Mutating a nanobody against a bacterial methylated-DNA–protein-cysteine methyltransferase

Target methyltransferase: MQHMVDYLSPVGMIEITGTEDAICSIMFSEREEIEHRVQENTPSVVQDCYHQLIEYFNGARKVFTFPIWNAGTPFQKNVWSALTSISFGETATYKEIAVAIGNEKSIRAVGNANGKNKLNIVVPCHRIIGSNGKLTGYGGGLWRKEWLLQHENVLTNKENNKN

Starting nanobody: QWQLVESGGGLVQAGGSLRLSCTASGFTFSRYYMGWYRQTAGNEREWVALITRSGSTGYADSVKGRFTISRDNAKNTVYLQMNSLKPEDTAVYYCTAADTDSSSSGSGIYWGQGTPVTVSS

The site includes the target's L8 and neighboring loop, an acidic loop around E32, a helix bearing W143, E146 and W147, and the C-terminal tail. Numbering is sequential along each chain, not by an antibody scheme, and residues belong to the nanobody unless marked as the target's. Every structure and binding outcome here is computed rather than measured. The parent sequence is the best design so far.

1. What does T100→D do to a CDR3 position that rests against target W143?

Prediction: It is computed to be strongly unfavorable, yielding no reliable pose. A carboxylate probably suits the tryptophan surface less well than threonine does.

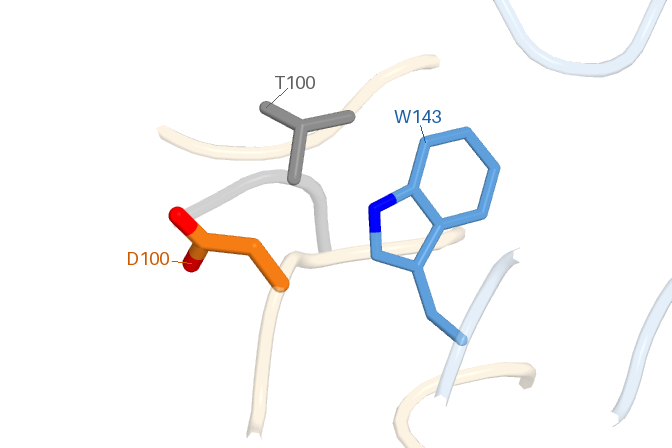
T100→D beside target W143, with the old side chain gray, the new orange and target residues blue. Throughout, dashed lines are the polar contacts of just the one model drawn; the text goes by what most predictions agree on, which may be fewer bonds.

2. G58 in CDR2 grazes target L8. In CDR3, S105 has no steady contact and G108 brushes target W143, E146 and K158. What follows from G58→L/S105→L/G108→Q?

Prediction: The mutant is predicted to bind more weakly and cannot be placed confidently. Enlarging two glycines may crowd the interface or restrict the backbone.

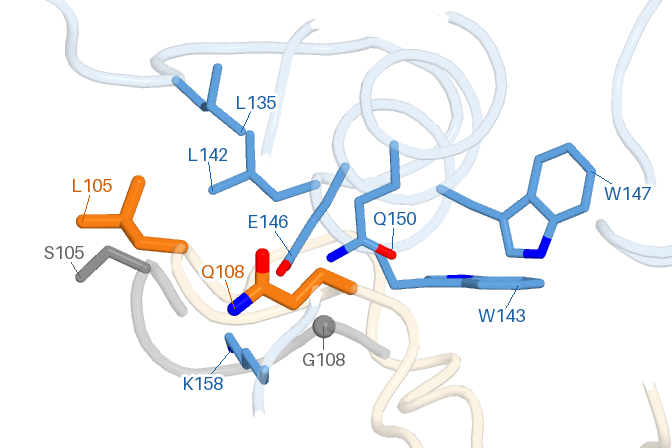
G108→Q/S105→L overlaid on the parent pose, with target W143, E146 and K158.

3. How does T57→Y/A98→V/Y110→S fare, given that T57 in CDR2 skims target L8, while CDR3's A98 and Y110 lie against target W143 and K158, respectively?

Prediction: It is predicted to impair binding. No dependable pose emerges to show which mutation is responsible.

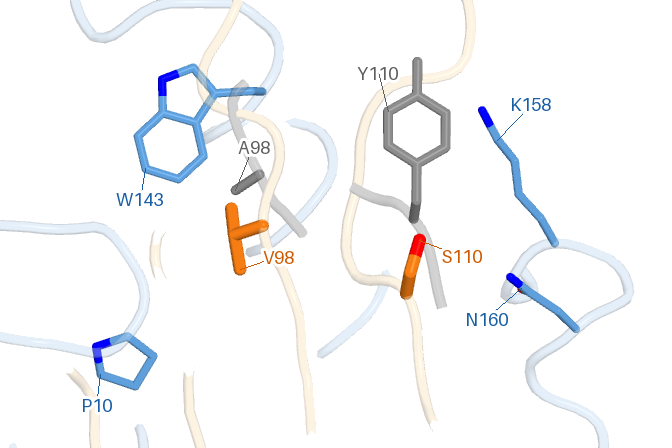
A98→V/Y110→S with target W143 and K158.

4. What about T57→A alone, shortening a side chain that only just reaches target L8?

Prediction: This is predicted to be beneficial, and the mutant becomes the parent sequence. A57 touches target L8 just as lightly, so the contacts do not explain the gain.

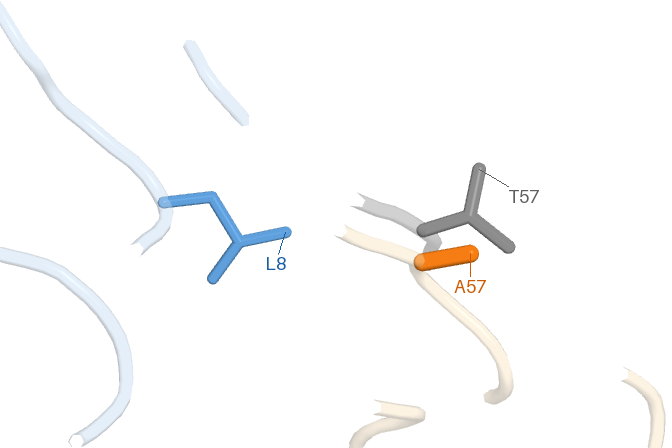
T57→A beside target L8.

5. G58 grazes target L8, A98 meets target W143, and S102 in CDR3 brushes target G141. What does G58→S/A98→Y/S102→P do?

Prediction: It is predicted to improve binding, and all three mutations are kept. In a shifted pose, S58 packs against target L8 and hydrogen-bonds to the target S9 backbone, Y98 lies against target W143, and P102 has no steady partner. Framework W47 gains contact with target W147 and D61 bonds to target N58, while Y33 loses its bond to target E32. The serine hydroxyl and the aromatic ring may both contribute.

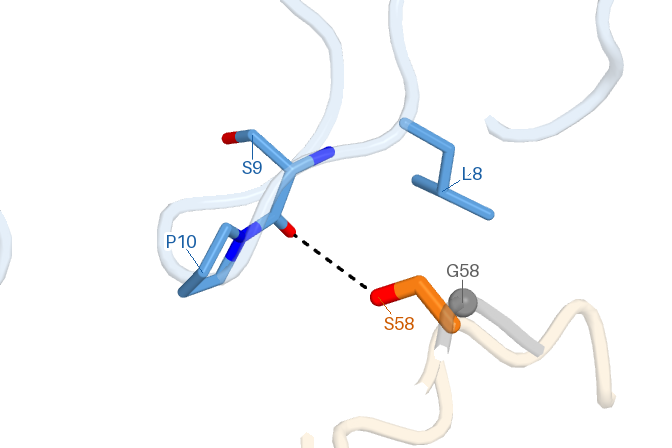
G58→S with target L8, S9 and P10.

6. Y33 in CDR1 contacts target E32 and W143, and Y98 shares that tryptophan. I109 in CDR3 leans on target E146 and W147, its backbone bonding to the glutamate. How does Y33→F/Y98→I/I109→Q compare?

Prediction: The combination is predicted to be very harmful, leaving no trustworthy pose. Losing a ring at 98 and adding polarity at 109 may erode packing around the target's tryptophans.

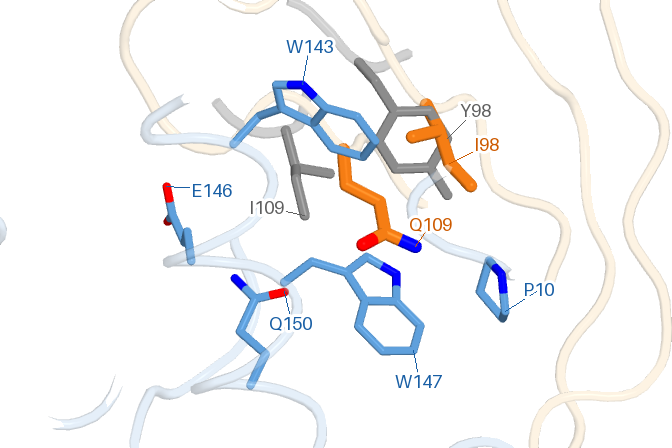
Y98→I/I109→Q with target W143, E146 and W147.

7. In CDR2, L50 skims target S9, P10 and G12, and S54 hydrogen-bonds to target E32. With T100 resting on target W143, what comes of L50→E/S54→Y/T100→M?

Prediction: This mutant is predicted to bind far more weakly, and its placement is uncertain. One possible cost is a partly buried charge at 50.

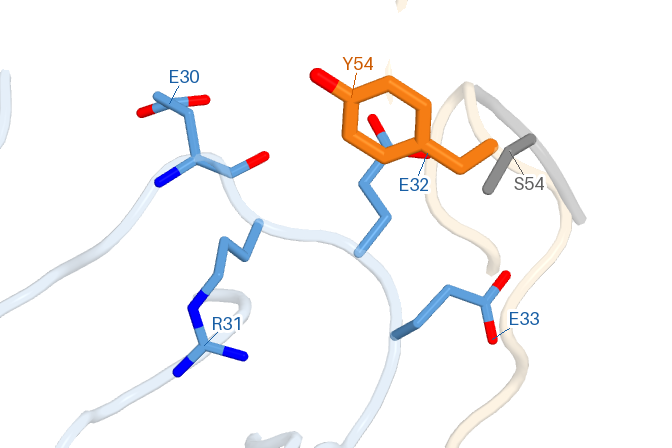
S54→Y overlaid on the parent pose, with target E30 through E33.

8. What happens when Y33→M alone replaces the ring lying against target E32 and W143?

Prediction: The mutation is predicted to be highly deleterious. The nanobody adopts a different pose, with M33 against target D21, A22 and W69. This suggests that tyrosine helps hold it at the original site.

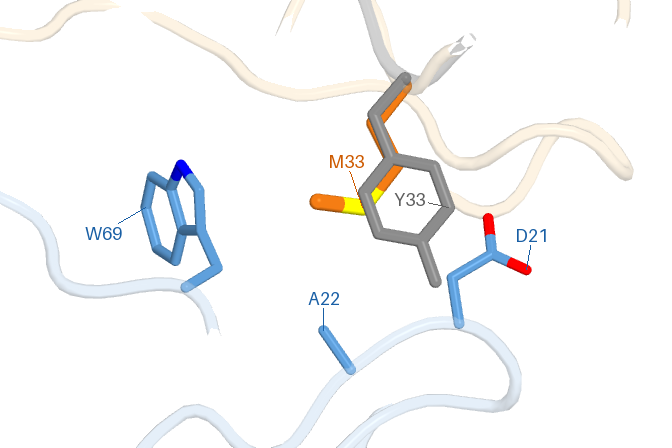
Y33→M, with the parent nanobody overlaid on the mutant's pose, beside target D21, A22 and W69.

9. S56 in CDR2 hydrogen-bonds to target E33 and to the target E32 backbone. What does the added methyl of S56→T do?

Prediction: It is computed to be strongly unfavorable. T56 keeps the backbone bond and reaches target L8, but the bond to target E33 disappears and W47 stops packing against target W147. The branched side chain may nudge the interface out of alignment.

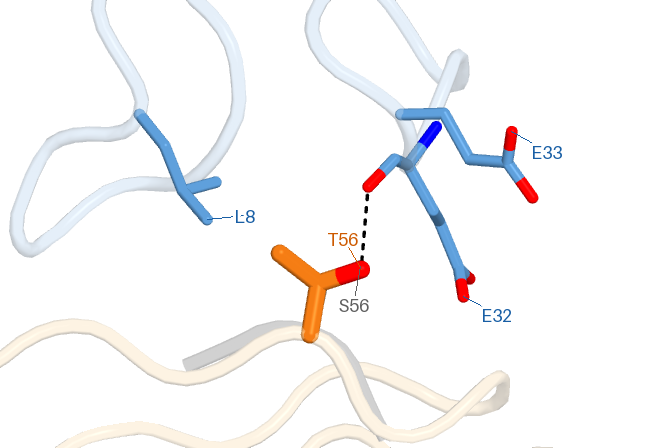
S56→T with target L8, E32 and E33.

10. A57 grazes target L8, S58 engages target L8 and S9, and Y98 meets target W143. What is expected of A57→W/S58→N/Y98→D?

Prediction: It is predicted to impair binding severely, with no convincing pose. Aspartate beside target W143 is again a suspect, although added bulk in CDR2 could also matter.

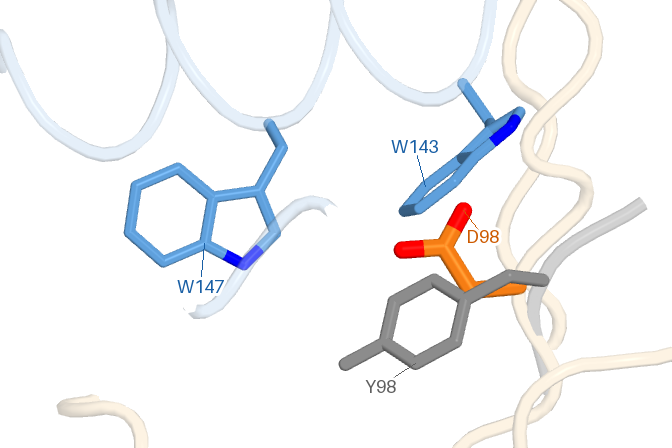
Y98→D overlaid on the parent pose, with target W143 and W147.

11. Y33 contacts target E32 and W143, S58 holds target L8 and S9, and Y110 now lacks a steady partner. How does Y33→R/S58→A/Y110→F fare?

Prediction: Far weaker binding is predicted, and no pose is reliable. Removing the ring at 33 and the hydrogen-bonding hydroxyl at 58 plausibly disturbs separate patches at once.

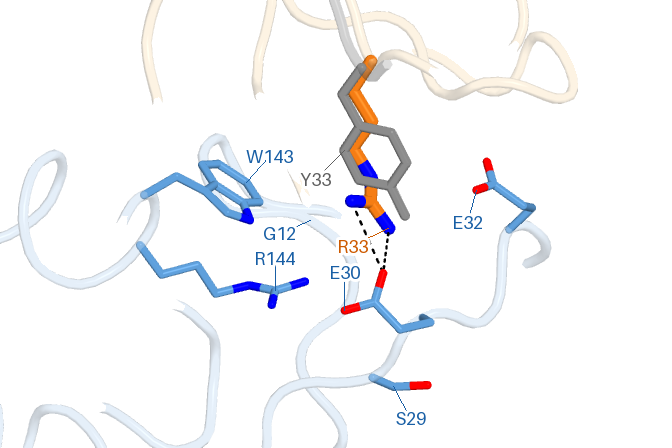
Y33→R with target E30, E32, W143 and R144.

12. What does S56→K/Y98→V/T100→W do, where S56 bonds to target E32 and E33 and the other two touch target W143?

Prediction: These mutations are predicted to be very harmful, giving no settled placement. Any attraction between lysine and the acidic loop is apparently outweighed, perhaps by a poorer fit around the target's tryptophan.

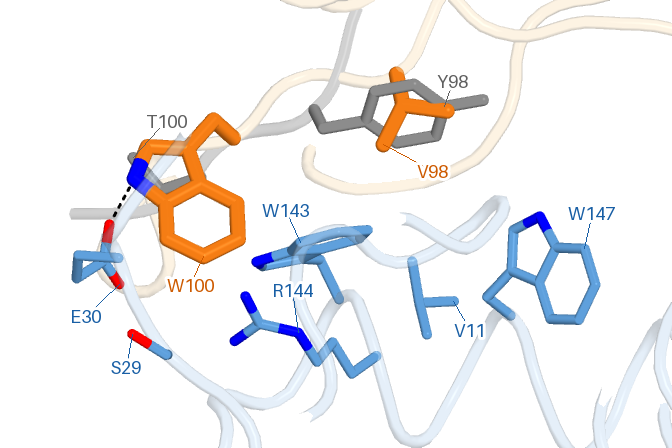
Y98→V/T100→W with target W143, R144 and W147.

13. Y33 and Y98 both touch target W143, Y33 also meets target E32, and I109 contacts target E146 and W147. What of the all-aromatic Y33→H/Y98→F/I109→W?

Prediction: It is predicted to be highly deleterious, without a credible pose. Aromatic character alone seems insufficient: the tyrosine hydroxyls may matter, or tryptophan may be too large at 109.

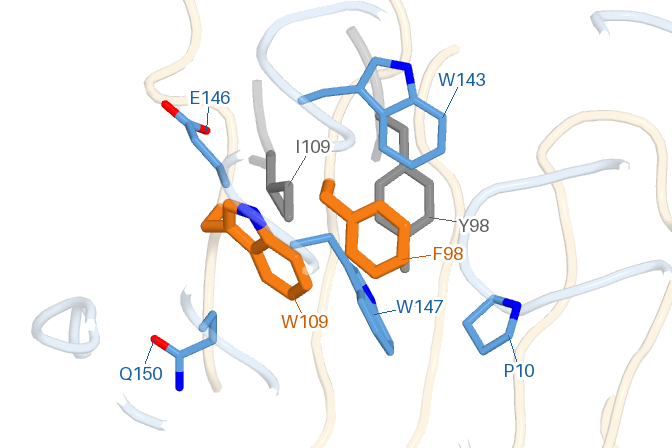
Y98→F/I109→W with target W143, E146 and W147.

14. S54 bonds to target E32 through both backbone and side chain. What follows from S54→M?

Prediction: The mutant is predicted to bind more tightly and becomes the parent sequence. M54 retains the backbone bond and packs against target E32, while I109 gains contact with target W143 and a backbone bond to target N160. These gains may offset losing R53's salt bridge to target E32 and S56's bond to target E33. Loss of the latter is therefore unlikely to explain mutant 9 by itself.

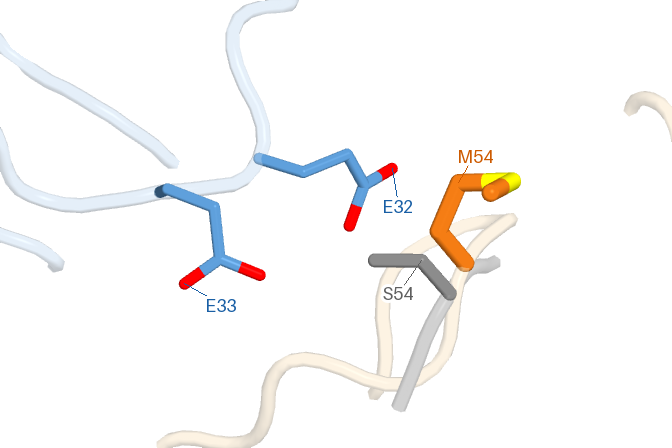
S54→M with target E32 and E33.

15. Y32 in CDR1 has no steady contact, whereas T52 and M54 in CDR2 both pack against and bond to target E32. What does Y32→F/T52→I/M54→S do?

Prediction: The set is predicted to be helpful and is carried forward. F32 still lacks a partner, I52 spans target L8 and E32, and S54 bonds to that glutamate's side chain and backbone. R53 regains its salt bridge and bonds to the target E30 backbone, although S56 and S58 lose their bonds to target E32 and S9, respectively. Nonpolar packing beside a rebuilt polar network may explain the gain, but no mutation is isolated.

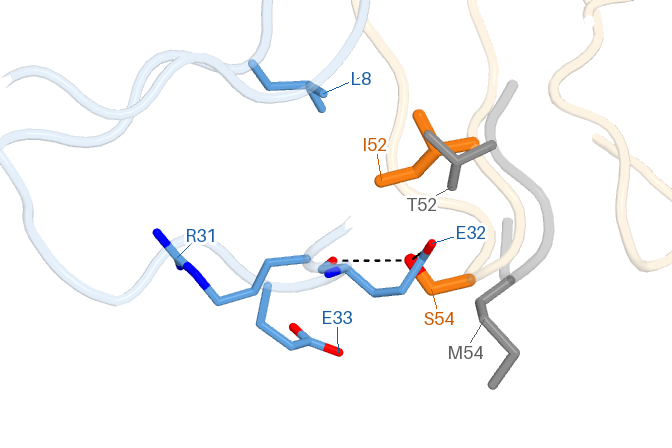
T52→I/M54→S with target L8 and E32.

16. S58 now packs against target L8 and bonds to its backbone. What does the reversion S58→G do?

Prediction: It is computed to be strongly unfavorable. G58 scarcely reaches target L8, and R53 trades backbone-mediated bonds for a salt bridge to target E30. Serine probably helps keep CDR2 in position.

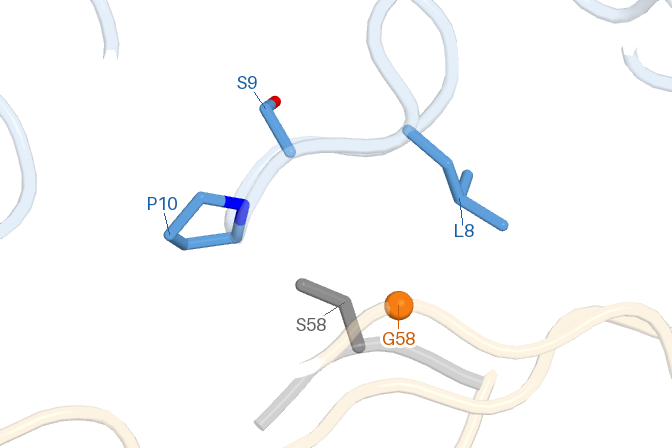
S58→G with target L8, S9 and P10.

17. G108 lightly touches target W143, E146 and N161. How does G108→K compare?

Prediction: The mutant is predicted to bind much more weakly. K108 only brushes target W143 and E146, forming no salt bridge, and framework Q1, W2 and W111 lose contacts with the target's tail. Glycine may permit a loop shape that larger residues resist, consistent with mutant 2.

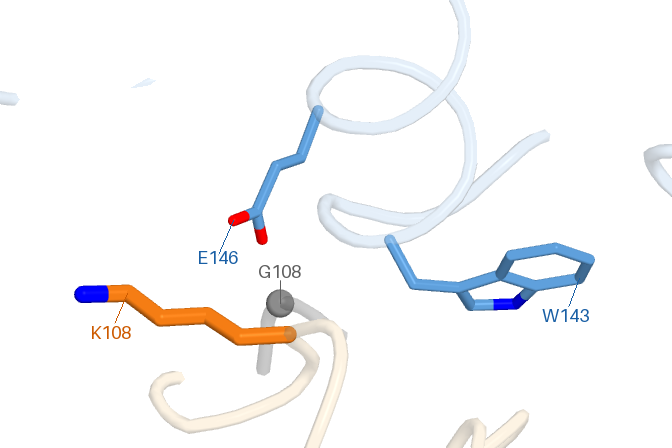
G108→K with target W143 and E146.

The best design is mutant 15, which carries Y32→F/T52→I/T57→A/G58→S/A98→Y/S102→P. It is predicted to bind far more tightly than the start, with a confidently modelled interface.

Final sequence: QWQLVESGGGLVQAGGSLRLSCTASGFTFSRFYMGWYRQTAGNEREWVALIIRSGSASYADSVKGRFTISRDNAKNTVYLQMNSLKPEDTAVYYCTAYDTDPSSSGSGIYWGQGTPVTVSS

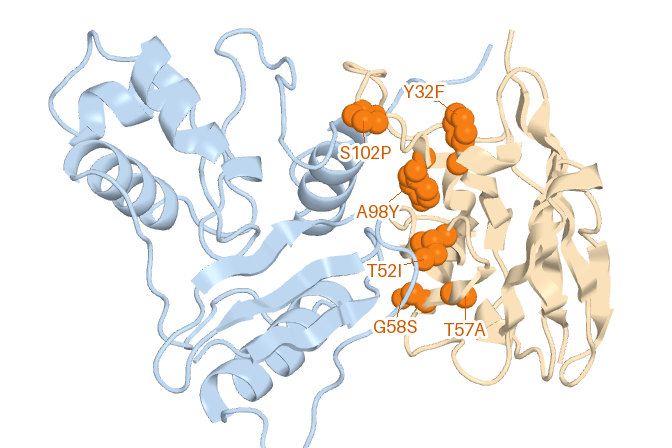
The final complex, with the target pale blue, the nanobody pale orange and side chains differing from the start as orange spheres.

Against this target, the predictions favor aromatic and nonpolar cover for the helix: Y33, Y98 and I109 on target W143, and Y37, W47 and I109 on target W147. Around target E32 they favor a positive charge at 53 and hydrogen bonding from 54, where both serine and methionine are accommodated. Target L8 is best served by nonpolar I52 and a small hydroxyl-bearing residue at 58, with alanine preferred to threonine at 57. Q1, W2, Y110 and W111 hold the target's tail.

Single mutations argue against methionine at 33, threonine at 56, glycine at 58, aspartate at 100 and lysine at 108. The predicted preferences at 52, 98 and 109 are less certain, since those positions change only in combination.